# A helical minibinder against a nucleotidyltransferase domain-containing protein

Target, a nucleotidyltransferase domain-containing protein from Pseudomonadota: MVEYLRTRIPDLQAVYAFGSQITGHARPDSDLDLAVLMKRRADALTLFNLSSDLADLAGCDVDLLDIRAASTVMQYQILTTGERWWAVDYPADLFEIFVLREKIDLDERRAGILEDIRQRGSVY

Starting minibinder: GPAERARQKRLVVRLIRRALEKVVEDGNVSPAELKRIAAELVALIEAALRADPTETEDAEQLKKMRAVLVEIRDGPDSLQARYYELIREALQ

In silico complex, binder last:
Amino acid sequence: MVEYLRTRIPDLQAVYAFGSQITGHARPDSDLDLAVLMKRRADALTLFNLSSDLADLAGCDVDLLDIRAASTVMQYQILTTGERWWAVDYPADLFEIFVLREKIDLDERRAGILEDIRQRGSVY
Amino acid sequence: GPAERARQKRLVVRLIRRALEKVVEDGNVSPAELKRIAAELVALIEAALRADPTETEDAEQLKKMRAVLVEIRDGPDSLQARYYELIREALQ
């Protein structure tokens, strides 16, 4: 599957597998969840067509998403609970560094909001 | 919680080590790119240590890495060979 994506996406930088098939909670009808890191964004129709092609290869439904378009929380979940099946040189590592930093900053902001709520009853 | 912060610090250590290993393996990262990488790694280390200031083995490793990376970020380009040696030493 990775080789197919590398051939069809010239700007591919990484492939991540995640979700129930990776965490060991897969059922016989479970989708395979894949996320791609791309230098340039592919449109949604392109990703949908590739997911259909991958389903034929995998023998199950495949959800293919653009990891840059996912939320910081979703990016962090993919990186921490998933598997990196392939990556080029530095771009994937730099992306993961950025995501970790963003997640840490997000958690810090949320902790500050929750502490304000405890002390004042509202941040507003 | 504390367990999440400790796990996160461990992940930060692993990611920084992986990135630096690739830099050393390449051996041809430009001075400008090396400084950019160092700056991003310093920012991540500082965020991780701020989020969990607990003095653990992971925190000590991050502080050692930060010292090396700050020298690379702020130092002259003419010392490129020294920077690679400093990275190799930090990875040991």

The site is mostly helical. At its centre, the target presents a hydrophobic strip of Ile97, Leu100 and Ile104, bordered by Arg101. At one end lie its Leu94 and a loop carrying Asp89 and Tyr90, near the acidic Asp93 and Glu96. At the other, its Asp105, Asp107 and Glu108 form an acidic patch. The 92-residue binder covers this surface with its first two helices.

All structures and outcomes here are computed rather than measured, and each shift in binding reflects how a prediction rates that variant's interface. Every step alters the current lead, the best design so far, and is compared with it.

## The hydrophobic strip and the acidic patch

The first step is Q8I/L44W. In the starting binder, Gln8 of helix 1 rests on the target's Ile104, and Leu44 of helix 2 sits against the target's Ile97, Leu100 and Arg101. The pair is predicted to be very harmful and is dropped. No reliable bound arrangement emerges, so there are no new contacts to inspect. Tryptophan may be too large for the centre of the interface, though its effect cannot be separated from that of Q8I.

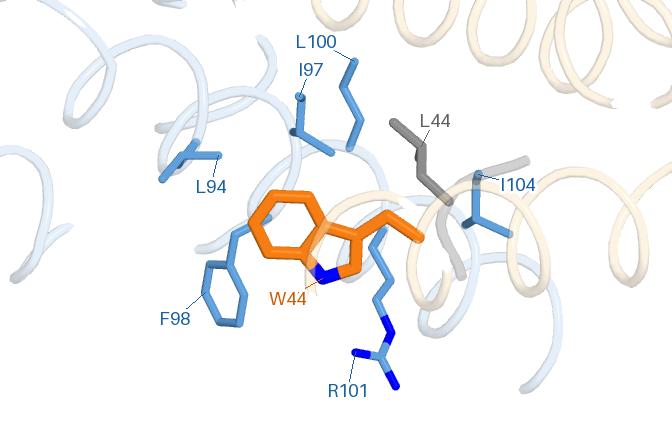
L44W, with the old side chain in gray, the new in orange and target residues, including Ile97, Leu100 and Arg101, in blue. Throughout, dashed lines are the polar contacts of just the one model drawn; the text follows the consensus of the predictions, so the two can differ.

R50P replaces a helix 2 arginine that forms salt bridges with the target's Asp105 and Glu108. The modelled interface deteriorates sharply, and the starting design remains the lead. Again the binder cannot be placed with confidence. Proline removes the positive charge and also lacks the backbone NH that a helix uses for hydrogen bonding, so either loss could be responsible.

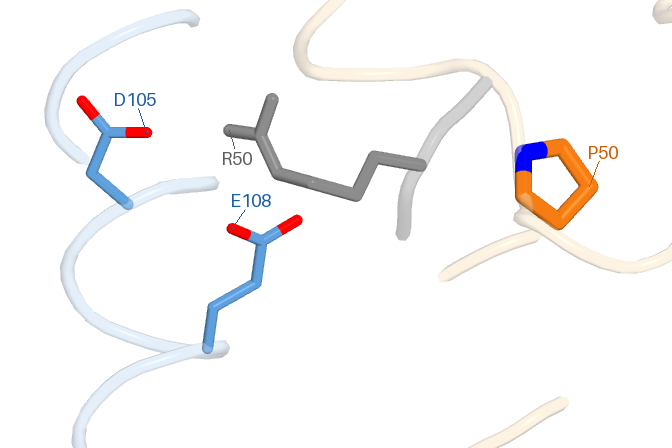
R50P beside the target's Asp105 and Glu108.

L11R puts a charge on helix 1, where the binder's Leu11 touches the target's Leu100. The change is predicted to be harmless but brings no gain, and is not kept. Arginine still meets Leu100 and also reaches the target's Thr80, so its hydrocarbon stem probably stands in for leucine.

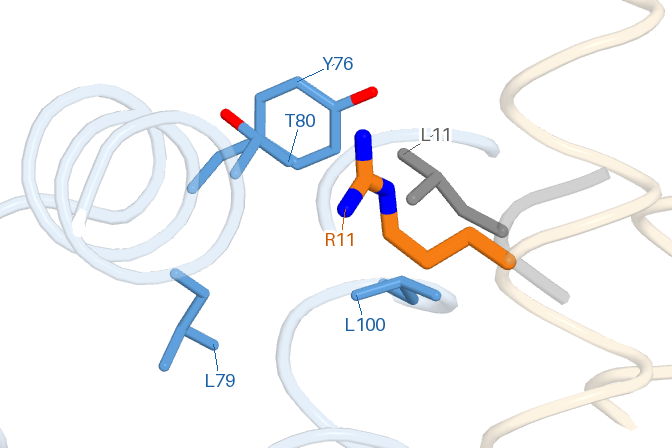
L11R with the target's Tyr76, Leu79, Thr80 and Leu100.

## Around the target's Tyr90 and Ile97

E33L alters a helix 2 glutamate that only grazes the target's Tyr90. This variant is expected to be a stronger binder and becomes the current lead. The new leucine lies against Tyr90, and further along the helix the binder's Ala43 gains contact with the target's Arg101. A nonpolar side chain is likely a better partner for the aromatic ring than a carboxylate, particularly near the target's acidic residues.

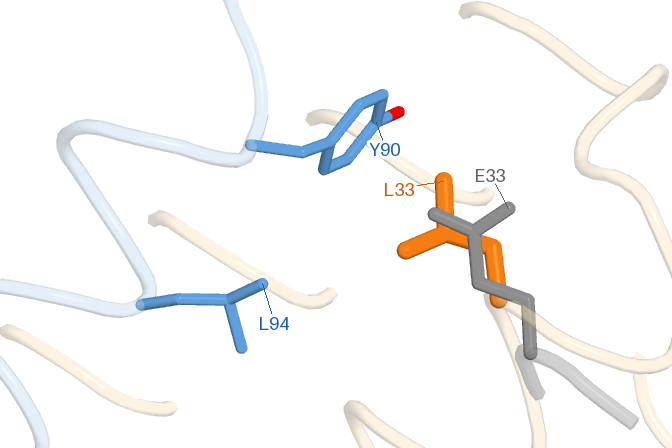
E33L next to the target's Tyr90 and Leu94.

K22R exchanges one basic residue for another on helix 1. The binder's Lys22 forms salt bridges with the target's Asp89 and Asp93, touches its Tyr90 with a backbone hydrogen bond, and lies near its positively charged Arg84. Predicted binding hardly moves, so lysine stays. Arginine keeps both salt bridges, while the backbone bond disappears, as does the contact between the binder's Val23 and Tyr90. Preserving the charge pairs may be what matters most.

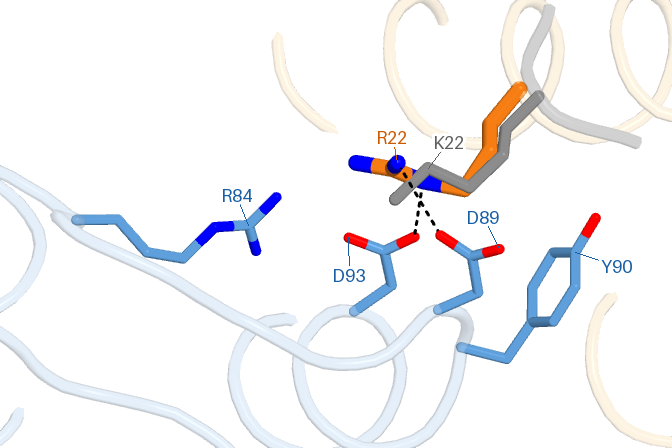
K22R among the target's Arg84, Asp89, Tyr90 and Asp93.

L15H changes a helix 1 leucine that leans on the target's Glu96 and Ile97. The modelled interface is about as good as before, and the lead is unchanged. Histidine settles against the target's Leu100 instead, which suggests an even trade of contacts.

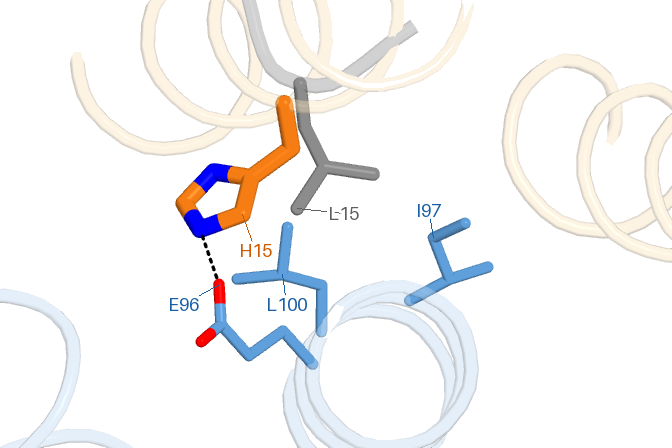
L15H with the target's Glu96, Ile97 and Leu100.

L41S shortens a helix 2 side chain that contacts the target's Ile97. The modelled interface improves, and L41S joins E33L in the current lead. Serine scarcely reaches Ile97, so the contacts do not explain the gain. One possibility is that a smaller residue lets the binder's helices sit more comfortably against each other or the target.

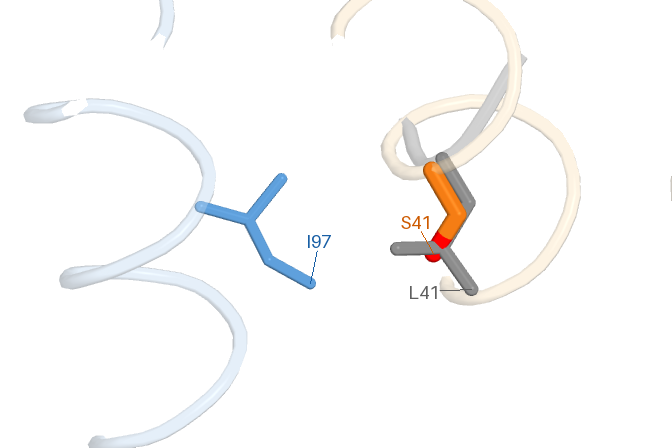
L41S beside the target's Ile97.

## The loop end and the margins

R36F substitutes an aromatic ring for a helix 2 arginine lying against the target's Leu94. It is predicted to be neutral and is not adopted. Phenylalanine touches the same leucine, as the binder's Ile37 now does too. The arginine stem apparently supplies enough nonpolar surface already.

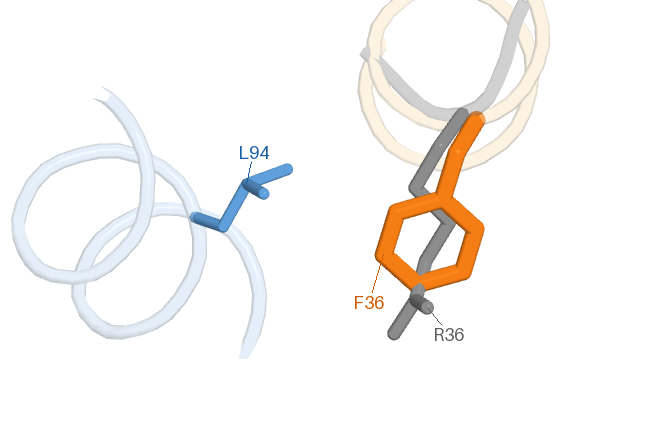
R36F next to the target's Leu94.

D26E lengthens an acidic side chain on helix 1 that hydrogen-bonds to the target's Tyr90 and sits close to its Asp89. The variant is expected to bind about as well as the lead, which keeps aspartate. Glutamate retains the hydrogen bond and adds some contact with Tyr90, but remains near the like charge of Asp89. The balance of attraction and repulsion is probably little altered.

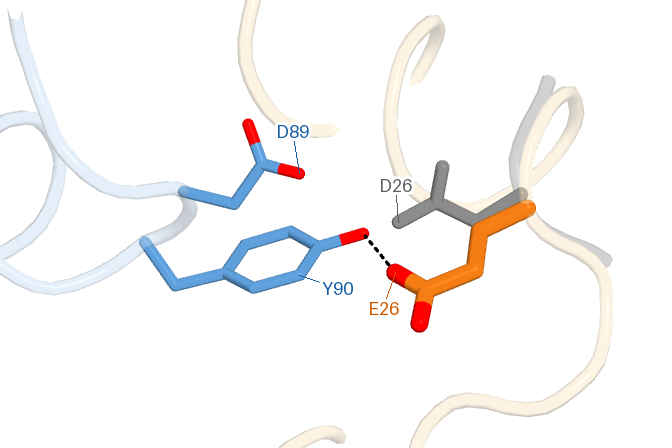
D26E with the target's Asp89 and Tyr90.

V23M concerns another helix 1 residue, a valine in contact with the target's Tyr90. The modelled interface holds steady, and the change is set aside. Methionine meets the same ring, and contacts appear between the binder's Ile37 and the target's Leu94, and between the binder's Arg50 and the target's Glu108. Extra nonpolar length seems to be accommodated here without being needed.

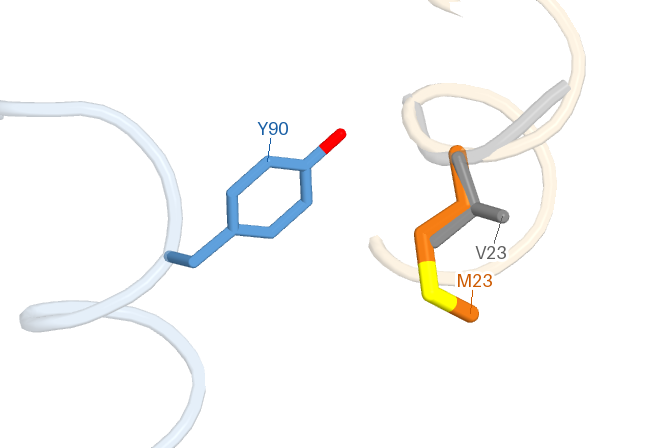
V23M beside the target's Tyr90.

E46S removes a helix 2 charge that has no lasting contact with the target. The change is predicted to be harmless, with no benefit, and is not carried forward. Serine finds no partner either, as might be expected for a position outside the binding face.

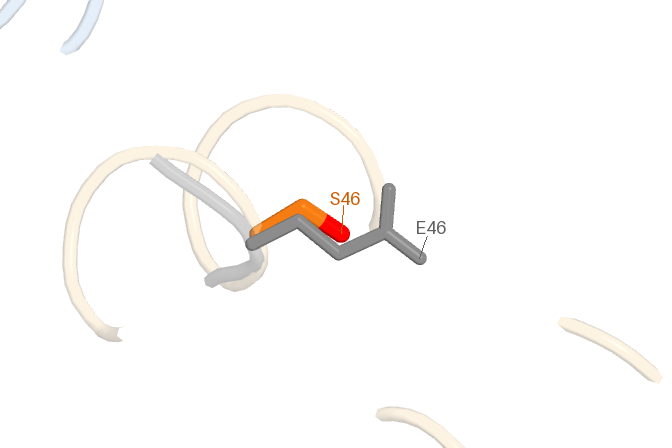
E46S, with no target residue near enough to be drawn.

## Along the target's Leu100 and Ile104

V12M/S41K enlarges one residue on each binding helix. The binder's Val12 only brushes the target's Leu100 and Ile104, and its Ser41 is at the edge of contact with the target's Ile97. The variant is expected to be a much weaker binder and is discarded. Methionine presses on Leu100, lysine hardly engages Ile97, and the whole binder shifts. Its Glu4 gains contacts with the target's Tyr76 and Lys103 but approaches the like-charged Asp107. Meanwhile, the binder's Arg18 loses its salt bridge to the target's Glu96, and its Lys22 loses its bonds to the target's Asp89 and Tyr90. Added bulk at either position, or the new charge, may push the helices out of register.

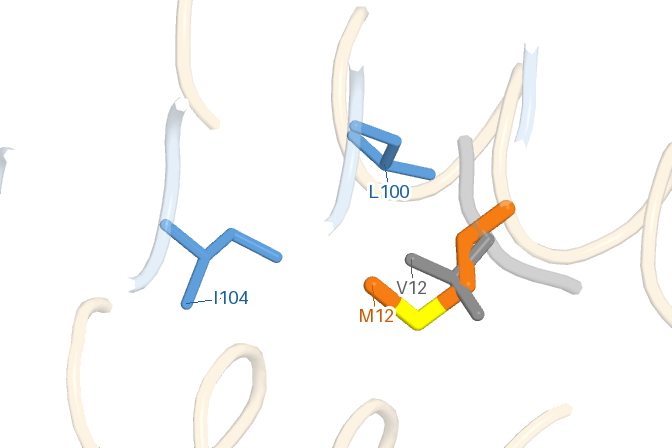
V12M with the target's Leu100 and Ile104.

R5A/E57P alters helices 1 and 3. Neither residue holds a steady contact in the current lead, although the binder's Arg5 pairs with the target's Asp107 in the starting model. Predicted binding is essentially unchanged, and the lead stands. Neither replacement engages the target, while the binder's Val12 and Ile37 gain contact with the target's Leu100 and Leu94, respectively. This proline is presumably tolerated because it lies away from the interface.

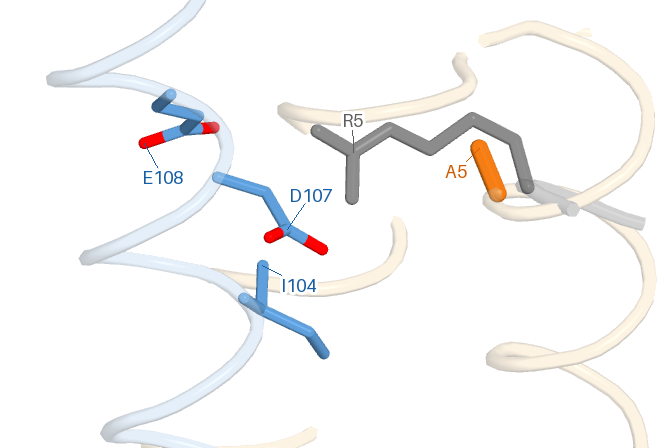
R5A near the target's Ile104, Asp107 and Glu108.

A43Y/A47W places two aromatic residues a turn apart on helix 2. The binder's Ala43 touches the target's Arg101, and its Ala47 lies just within reach of the target's Arg101, Ile104, Asp105 and Glu108. The modelled interface deteriorates greatly, so both alanines stay. Tyrosine rests on Arg101 and hydrogen-bonds to Asp105, tryptophan covers Ile104 and hydrogen-bonds to Glu108, and helix 1 gains contact with the target's Leu100. However, the binder's Arg50 loses its salt bridges to those same acids, and its Glu40 leaves the target's Leu94. The rings seem to displace interactions worth more than the ones they add.

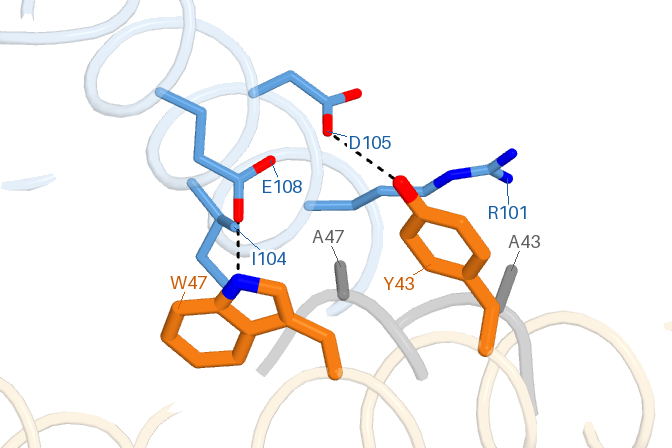
A43Y/A47W with the target's Arg101, Ile104, Asp105 and Glu108.

## Across the strip and the loop

V12A/V23S trims two helix 1 valines. The binder's Val12 lightly touches the target's Leu100 and Ile104, while its Val23 rests on the target's Tyr90. The pair is predicted to be helpful, and both changes enter the current lead. Alanine only skims Leu100, and the binder's Ser23 makes a backbone hydrogen bond with Tyr90. Nearby, the binder's Gln8 now lies against Leu100 and Ile104, and its Leu11 against Leu100. Smaller side chains may let helix 1 settle onto the strip, though neither change is tested alone.

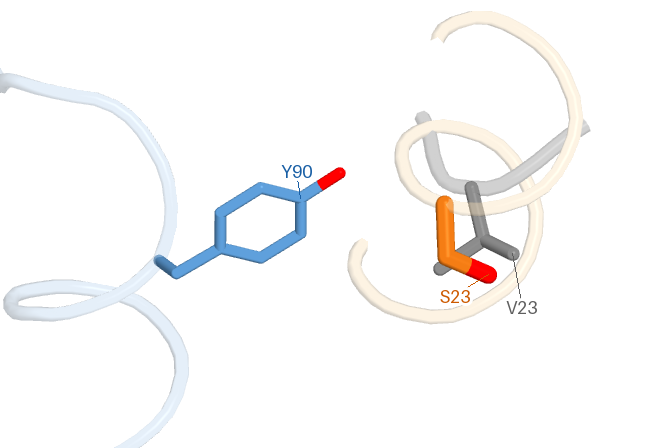
V23S beside the target's Tyr90.

L44Y/A47F brings aromatic rings to the centre of the site. The binder's Leu44 contacts the target's Ile97, Leu100 and Arg101, and its Ala47 now contacts the target's Ile104. The result is expected to be a weaker binder and is not kept. Tyrosine retains leucine's partners and adds Ile104, while phenylalanine spans the target's Arg101, Ile104 and Asp105. On helix 1, Ala19 gains contact with the target's Asp93, but the binder's Gln8, Leu11 and Leu15 all lose Leu100. Bulk on one helix probably lifts its neighbour off the strip.

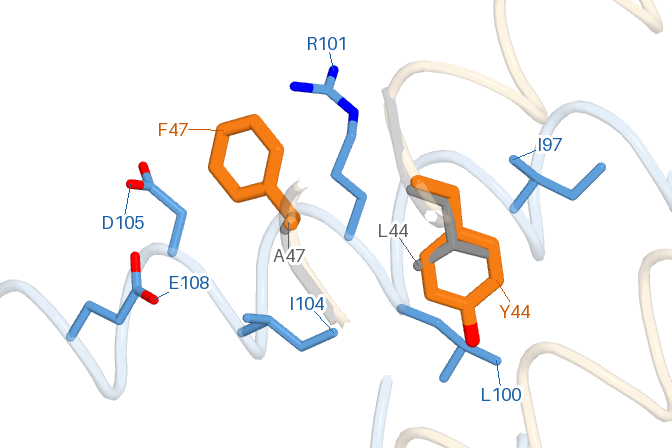
L44Y/A47F among target residues including Ile97, Leu100, Arg101 and Ile104.

S23V/E40R restores valine where the binder's Ser23 has a backbone hydrogen bond with the target's Tyr90, and reverses the charge of a helix 2 glutamate touching the target's Leu94. The modelled interface neither improves nor deteriorates appreciably, and the lead is retained. Valine keeps the backbone bond and contacts the ring. Arginine lies on Leu94 and hydrogen-bonds to its backbone, while the binder's Arg50 loses some contact with the target's Glu108. Unless the two changes offset each other, serine is not essential at position 23.

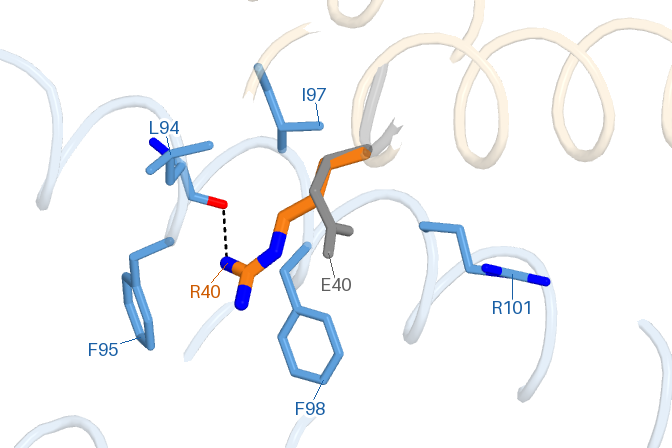
E40R with target residues including Leu94, Ile97, Phe98 and Arg101.

## The whole interface

The best design carries V12A/V23S/E33L/L41S. It is expected to be a far stronger binder than the starting design, and its interface is predicted with confidence.

Its sequence is: GPAERARQKRLAVRLIRRALEKSVEDGNVSPALLKRIAAESVALIEAALRADPTETEDAEQLKKMRAVLVEIRDGPDSLQARYYELIREALQ

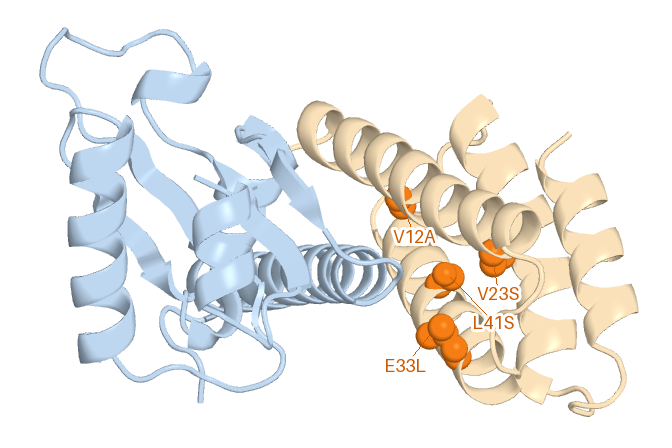
The final complex, with the target in pale blue, the binder in pale orange and the side chains of V12A/V23S/E33L/L41S as orange spheres.

The predictions favor a binder that lays both helices on the target's hydrophobic strip using side chains of moderate size. Binder residues Gln8, Leu11, Leu15, Leu44 and Ala47 provide this contact, with arginine tolerated at 11 and histidine at 15. Small residues are favored at binder positions 12 and 41, although the evidence for 12 comes only from paired changes.

At the loop end, the target's Tyr90 is best served by a nonpolar residue at binder position 33, supported by the binder's Val29 and Ile37 and a hydrogen bond from its Asp26. Positive side chains meet the acids on either side of the strip: the binder's Arg18 pairs with the target's Asp93 and Glu96, lysine or arginine at 22 with the target's Asp89, and the binder's Arg50 with the target's Asp105 and Glu108. Binder positions 23, 36 and 46 appear more permissive.

The predictions disfavor proline at binder position 50, enlarging 12 and 41 together, and every tested combination that puts aromatic rings at 43, 44 or 47. On this surface, a larger side chain can add contacts of its own and still weaken predicted binding, apparently by costing the neighbouring helix its fit or a charged residue its partner.